# Reviewing a nanobody against a bacterial FeoA family protein

A tyrosine on a beta strand was the landmark of this site on the target, a bacterial FeoA family protein. With a leucine from a nearby helix, it formed a nonpolar patch bordered by charged residues.

Target sequence: MAELKLDDLRTGEKGKIVKILGNGSFRIRLMELGFVPGAEVKVVRYAPLKDPVEYEIKGYHITLRHEEAAQILVKKLD

Starting nanobody: DVQLVESGGGLVQPGGSLRLSCAASESSFSLNAMAWYRQGPGEQRELVAVITSDGMAGYADSVKGRFTISRDNAKNMVYLLMSNLRPEDTAVYYCNRFQRDPWGQGTQVTVSS

Co-folded model of the target and the binder:
């Protein structure tokens, strides 16, 4: 499967995390929240203005802006 | 090693509010994602809310919009403000580092008329 950025996924689509880009504190915080290689993430919904986007991972929902989600590489799941 | 003390539970009417507190003794508390979990009668323990060291929060779908997780890193405290409580929220609530098994005694929340 081709690698995509998480913010390229649409509502209802799922991805398996490959890695988080960069080496800053945002990457560390996301990894602490379970955004690690192999974890599954699902797009729950887009806000009315298409930003931010709500995701489901590890039993919780979290909202990320497109700029943030673009730093997360995934492989799209069927 | 790490001591986590949950408090603030009690008996409350449906629609009511409670604020749970979690006090940690670990000096590195401010560097870790923290979470609230709950276990209702006869149920498996479930994640309720998670918060990063810098305040990014996530919520279980069942509590989204009603519960708010927050933290005070200077005091090594995590809070769970529960609003619009329902009988289904009745459980023992535990706090811990995210994805760690709870070690505390928990605090009982009972929502009943």
């Amino acid at each position: 499967m081709a690698e995509l950025k998480l913010d390229d996924l649409r509502t209802g689509e799922k991805g398996k995390i490959v890695k988080i880009l960069g080496n800053g504190s945002f990457r560390i915080r996301l990894m602490e929240l379970g955004f690690v290689p192999g974890a599954e993430v699902k797009v729950v919904r887009y806000a009315p203005l298409k930003d931010p986007v709500e995701y489901e991972i590890k039993g919780y929902h979290i909202t990320l802006r497109h700029e943030e989600a673009a730093q997360i590489l995934v492989k799209k799941l069927d | 090693d790490v001591q986590l003390v949950e408090s603030g539970g009690g008996l409350v009417q449906p629609g009511g509010s409670l604020r749970l507190s979690c006090a940690a003794s670990e000096s590195s508390f401010s560097l870790n994602a923290m979470a609230w979990y709950r276990q209702g009668p006869g149920e498996q323990r479930e994640l309720v809310a998670v918060i990063t060291s810098d305040g990014m929060a996530g919520y279980a779908d069942s509590v989204k919009g009603r519960f708010t997780i927050s933290r005070d890193n200077a005091k090594n405290m995590v809070y769970l403000l529960m609003s619009n409580l329902r009988p289904e929220d009745t459980a023992v609530y535990y706090c811990n580092r995210f994805q760690r098994d709870p070690w505390g005694q928990g605090t009982q929340v009972t929502v009943s008329s």

All structures and outcomes here were predicted by a model rather than measured, and real binding may differ. Residues are numbered sequentially along each chain, not by an antibody scheme.

At the start, binder Val50 and Phe98 rested against target Leu33 and Tyr60, while binder Tyr59 made a backbone hydrogen bond with target His61. Each candidate carried replacements in the binder and was compared with the reference, the best design up to that point.

## 1. Methionine at 57

Methionine in place of Ala57, in CDR2, came out about level in the prediction. Both side chains only grazed target His61 and Ile62, so the extra length apparently found nothing to engage. Alanine stayed.

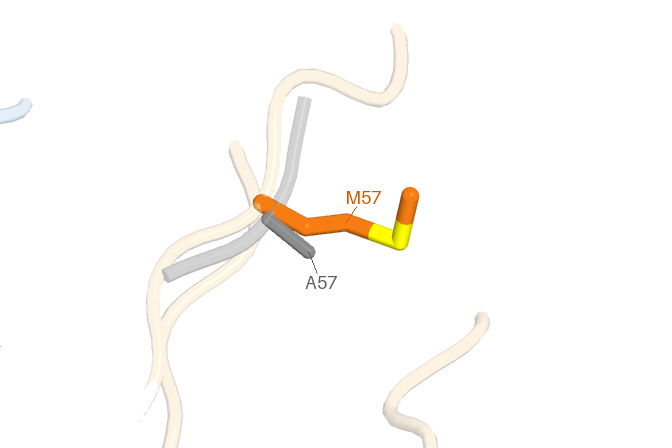
Methionine in place of Ala57, with the old side chain gray and the new one orange; target residues, blue in close-ups, are too distant to appear here. Dashes in these pictures mark polar contacts in a single prediction; some don't hold up in repeat predictions, and the text doesn't count them.

## 2. Leucine at 98, glutamate at 99

Leucine in place of Phe98 and glutamate in place of Gln99, both in CDR3, together underperformed in silico. Phe98 had lain against target Leu33 and Tyr60, and Gln99 had brushed target Lys58. The candidate could not be placed reliably, and this comparison could not separate the replacements.

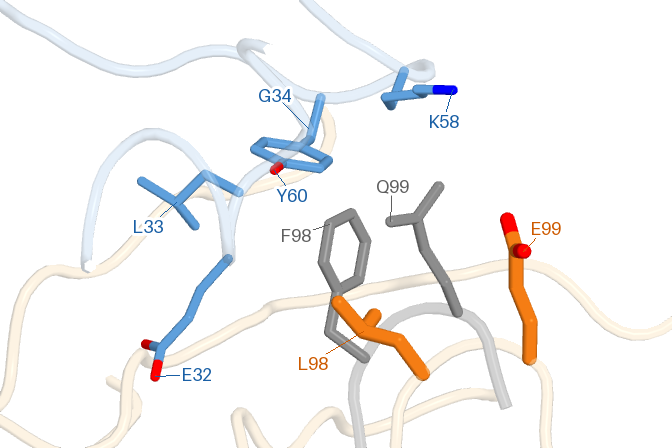
Leucine and glutamate in place of Phe98 and Gln99, near target Leu33, Lys58 and Tyr60.

## 3. Histidine at 58

With histidine in place of Gly58, in CDR2, the candidate came out far behind in the prediction. Glycine had lightly touched target Tyr60, His61 and Ile62. No dependable pose emerged, perhaps because a ring was too bulky so near that strand.

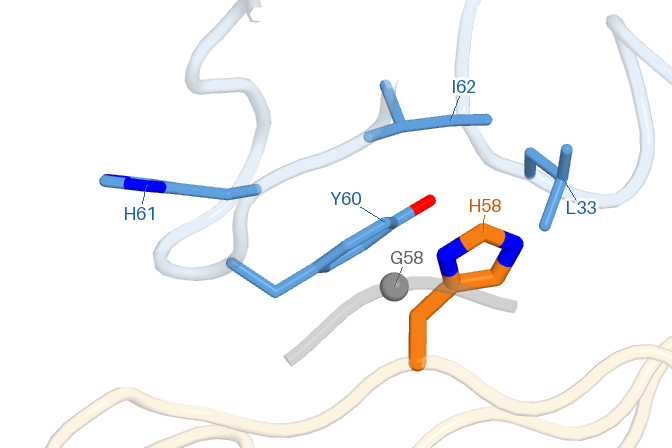
Histidine in place of Gly58, beside target Tyr60, His61 and Ile62.

## 4. Leucine at 98

Leucine in place of Phe98, this time alone, underperformed in silico and left the pose uncertain. Leucine is also hydrophobic, so the loss suggested that target Leu33 and Tyr60 preferred the broad, flat face of phenylalanine.

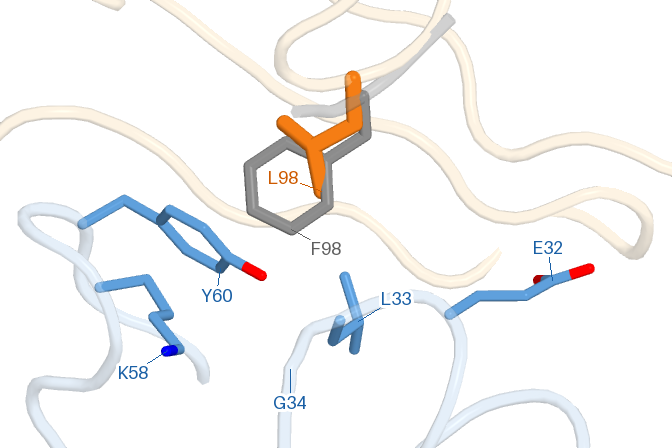
Leucine in place of Phe98, with target Leu33 and Tyr60.

## 5. Proline at 57

Proline in place of Ala57 fell behind in the prediction. Alanine had offered little contact to lose, yet the complex became uncertain. Proline restricts the backbone and lacks an amide hydrogen, either of which may have disturbed CDR2.

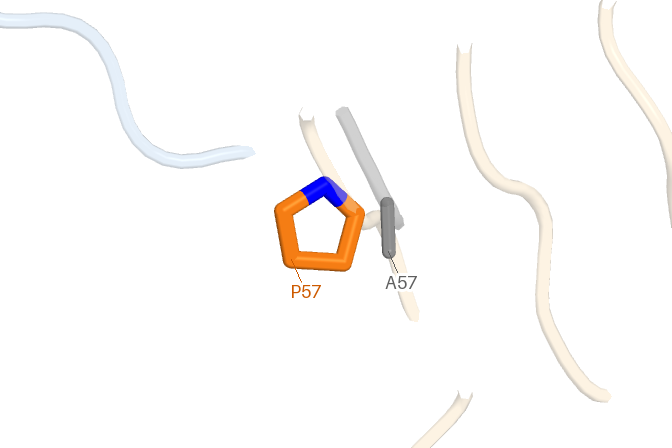
Proline in place of Ala57, with no target residue near enough to draw.

## 6. Arginine at 33, leucine at 99

Arginine in place of Ala33, in CDR1, combined with leucine in place of Gln99, underperformed badly in silico. The original residues had skimmed target Glu32 and Lys58, respectively. Without a reliable pose, crowding by the long arginine was only a possibility, and neither replacement could be singled out.

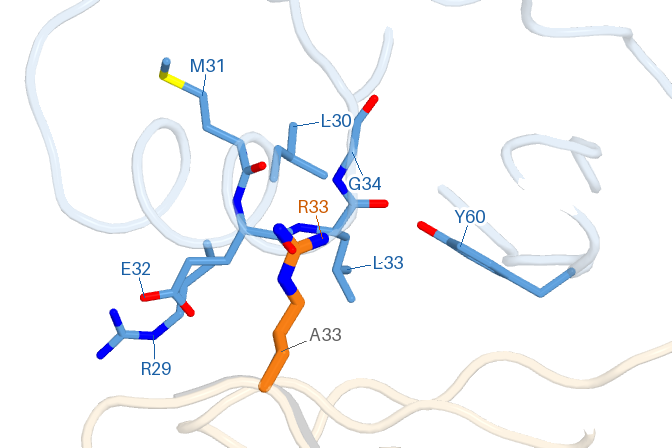
Arginine in place of Ala33, overlaid on the reference pose near target Glu32 and Leu33.

## 7. Alanine at 58

Alanine in place of Gly58 came out ahead in the prediction and was carried forward in a new reference. Where glycine had scarcely reached the strand, alanine packed against target Tyr60. A methyl group plausibly filled a space too small for histidine.

Elsewhere, binder Leu47, Thr52 and Met56 gained packing with target Gly59, Glu32 and Arg29, respectively, while binder Lys64 lost its packing against target Glu54.

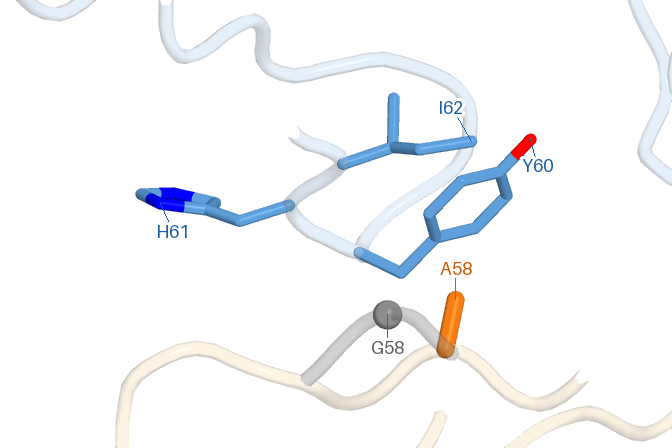
Alanine in place of Gly58, beside target Tyr60, His61 and Ile62.

## 8. Phenylalanine at 52, tyrosine at 98

A candidate with phenylalanine in place of Thr52, in CDR2, and tyrosine in place of Phe98 finished far behind in the prediction. Thr52 had sat against target Arg29, Glu32 and Leu33, and Phe98 against target Leu33, Lys58 and Tyr60. The new pose was unreliable. Extra bulk beside the helix or a hydroxyl on the nonpolar patch could have been responsible.

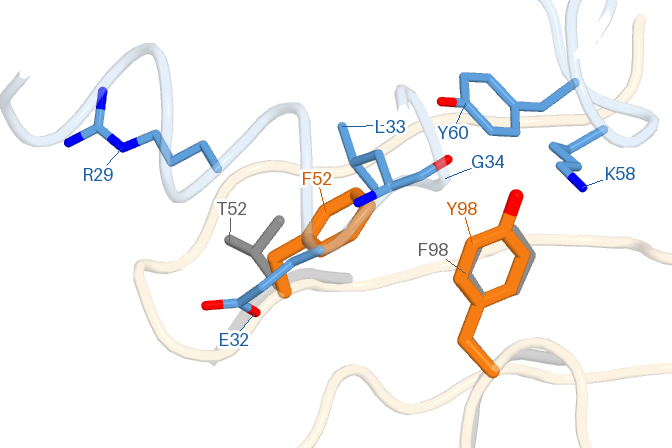
Phenylalanine and tyrosine in place of Thr52 and Phe98, overlaid on the reference pose near target Arg29, Leu33 and Tyr60.

## 9. Phenylalanine at 56

Phenylalanine in place of Met56, in CDR2, outperformed the reference in silico and was kept alongside Ala58. Methionine had covered target Arg29 and Leu33; the ring held both and also reached target Ile62. A rigid, wider side chain may have bridged helix and strand better. The gain came despite lost packing of binder Ala33 on target Glu32, and of binder Thr52 and Asp54 on target Arg29.

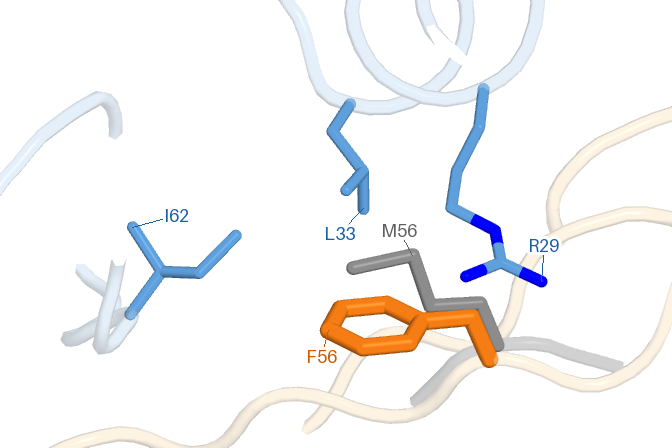
Phenylalanine in place of Met56, among target Arg29, Leu33 and Ile62.

## 10. Glutamate at 99

On its own, glutamate in place of Gln99 came out far behind in the prediction. Glutamine had packed against target Lys58 in this reference, whereas glutamate hardly met it and formed no salt bridge despite the opposite charges. Binder Ala33 regained its contact with target Glu32. These small shifts did not explain so large a loss.

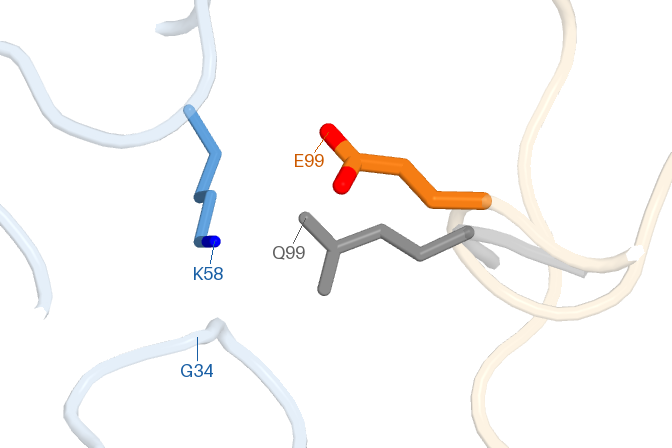
Glutamate in place of Gln99, near target Gly34 and Lys58.

## 11. Lysine at 33

Lysine in place of Ala33 underperformed by a wide margin in silico. Alanine had just reached target Glu32, a potential partner for a positive charge, but lysine yielded no trustworthy pose. As with the arginine candidate, there may have been too little room beside the helix.

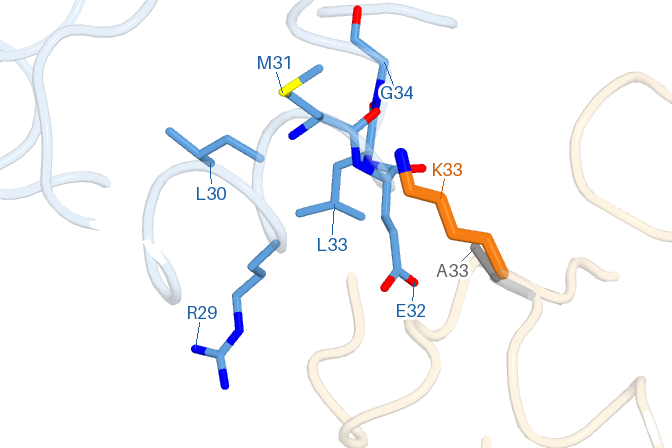
Lysine in place of Ala33, overlaid on the reference pose near target Glu32 and Leu33.

## 12. Glutamine at 59

Glutamine in place of Tyr59, in CDR2, left the candidate far behind in the prediction. The backbone hydrogen bond with target His61 survived, so the contacts did not account for the result. The ring may have supported the nanobody's own structure.

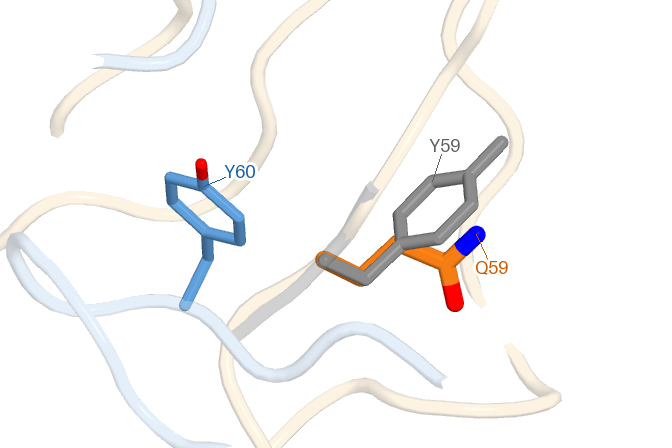
Glutamine in place of Tyr59, with target Tyr60.

## 13. Tyrosine at 54

With tyrosine in place of Asp54, in CDR2, the design greatly underperformed in silico. Aspartate had formed a salt bridge with target Arg29, which a neutral ring cannot reproduce. Losing that pairing probably contributed to the lack of a settled pose.

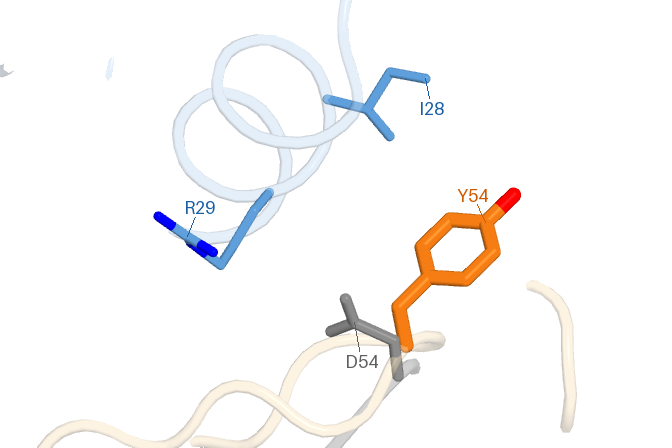
Tyrosine in place of Asp54, near target Ile28 and Arg29.

## 14. Valine at 98

Valine in place of Phe98 landed far behind in the prediction, with no convincing placement. Short and branched, valine was presumably unable to span target Leu33 and Tyr60 as the ring had, echoing the leucine result.

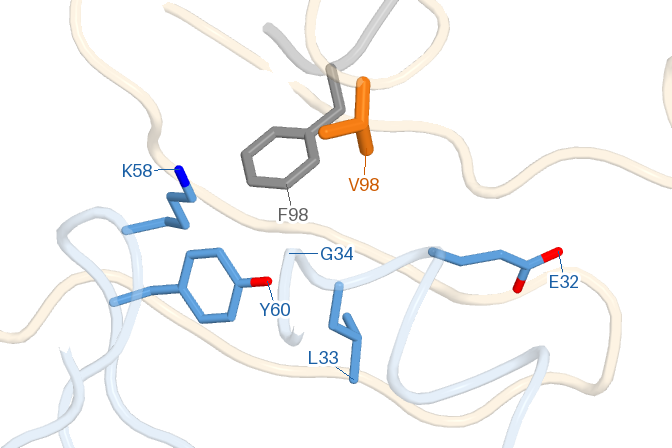
Valine in place of Phe98, with target Leu33, Lys58 and Tyr60.

## 15. Glycine at 53

Glycine in place of Ser53, in CDR2, underperformed sharply in silico. Serine had hydrogen-bonded to target Glu32 through both backbone and side chain. Glycine removed the hydroxyl and may have loosened the loop, though the pose was too uncertain to tell.

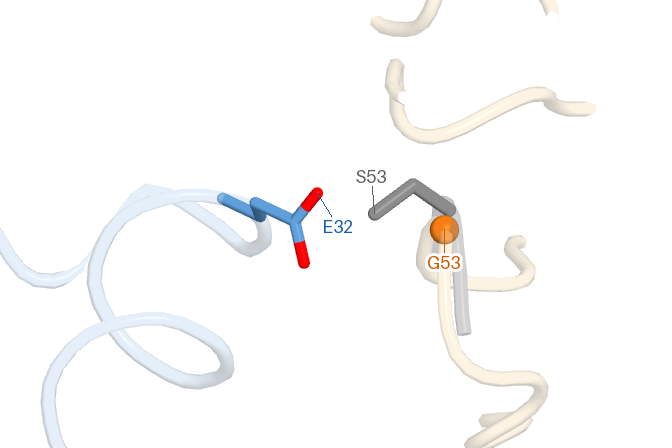
Glycine in place of Ser53, beside target Glu32.

## 16. Lysine at 53

Lysine in place of Ser53 also came out far behind in the prediction. No reliable arrangement replaced serine's bonds to target Glu32. That carboxylate seemed to favor a short, well-positioned donor over a positive charge on a flexible chain.

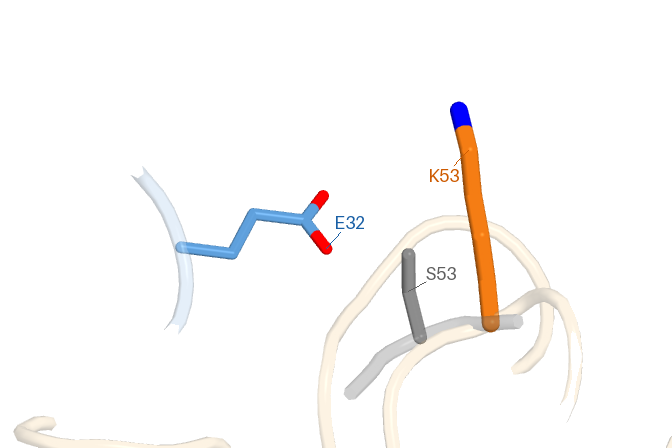
Lysine in place of Ser53, beside target Glu32.

## 17. Glycine at 52

The candidate with glycine in place of Thr52 underperformed heavily in silico and could not be positioned with confidence. Threonine had leaned on target Glu32 and Leu33. Removing the whole side chain likely cost packing and made CDR2 more flexible.

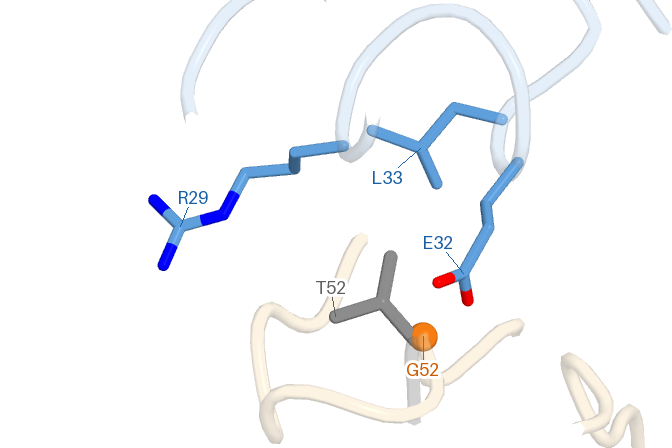
Glycine in place of Thr52, overlaid on the reference pose near target Arg29, Glu32 and Leu33.

## 18. Glycine at 31, alanine at 52

Glycine in place of Leu31, in CDR1, together with alanine in place of Thr52, came out ahead in the prediction, and both were kept. Leu31 had made no consistent target contact, while glycine lightly touched target Glu32. Ala52 retained threonine's packing on target Leu33 but not on target Glu32, which binder Ala33 now packed against. Smaller residues may have let the loops settle against the helix, but neither replacement was tested alone.

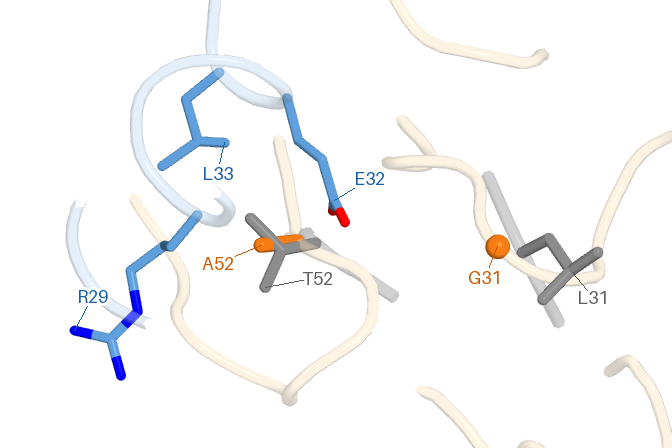
Glycine and alanine in place of Leu31 and Thr52, near target Arg29, Glu32 and Leu33.

## The final design and what the target favored

The best design carried Gly31, Ala52, Phe56 and Ala58. It came out far ahead of the starting nanobody in the prediction, with a confidently modelled interface.

Final sequence: DVQLVESGGGLVQPGGSLRLSCAASESSFSGNAMAWYRQGPGEQRELVAVIASDGFAAYADSVKGRFTISRDNAKNMVYLLMSNLRPEDTAVYYCNRFQRDPWGQGTQVTVSS

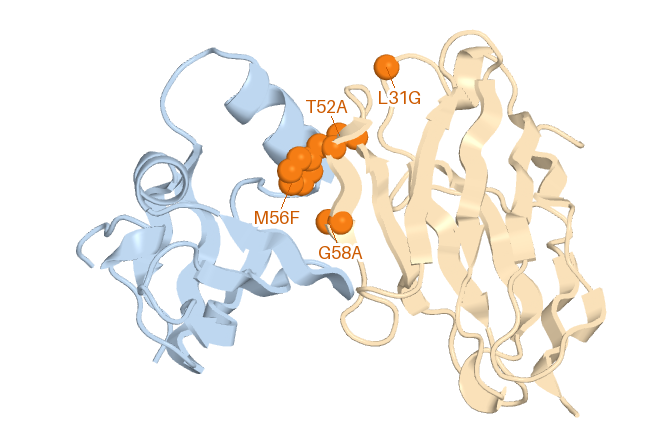
The whole final complex, with the target pale blue, the binder pale orange and side chains that differ from the start as orange spheres.

The predictions favored nonpolar cover over target Leu33, Tyr60 and Ile62. The binder supplied it with phenylalanines at 56 and 98, supported by Leu47, Val50 and small alanines at 52 and 58.

Around that core, they favored specific polar partners: binder Ser53 for target Glu32, binder Asp54 for target Arg29, and the binder's neutral Gln99 against target Lys58. Binder Tyr59 was preferred to glutamine even though its bond to target His61 used the backbone. Binder Lys64 also formed a salt bridge with target Glu54, although no candidate tested it.

The predictions argued against leucine or valine at binder position 98, glycine at 52 or 53, proline at 57, histidine at 58 and tyrosine at 54. They also discouraged adding a charge merely because its opposite lay nearby: lysine at 33 or 53 and glutamate at 99 each came out far behind.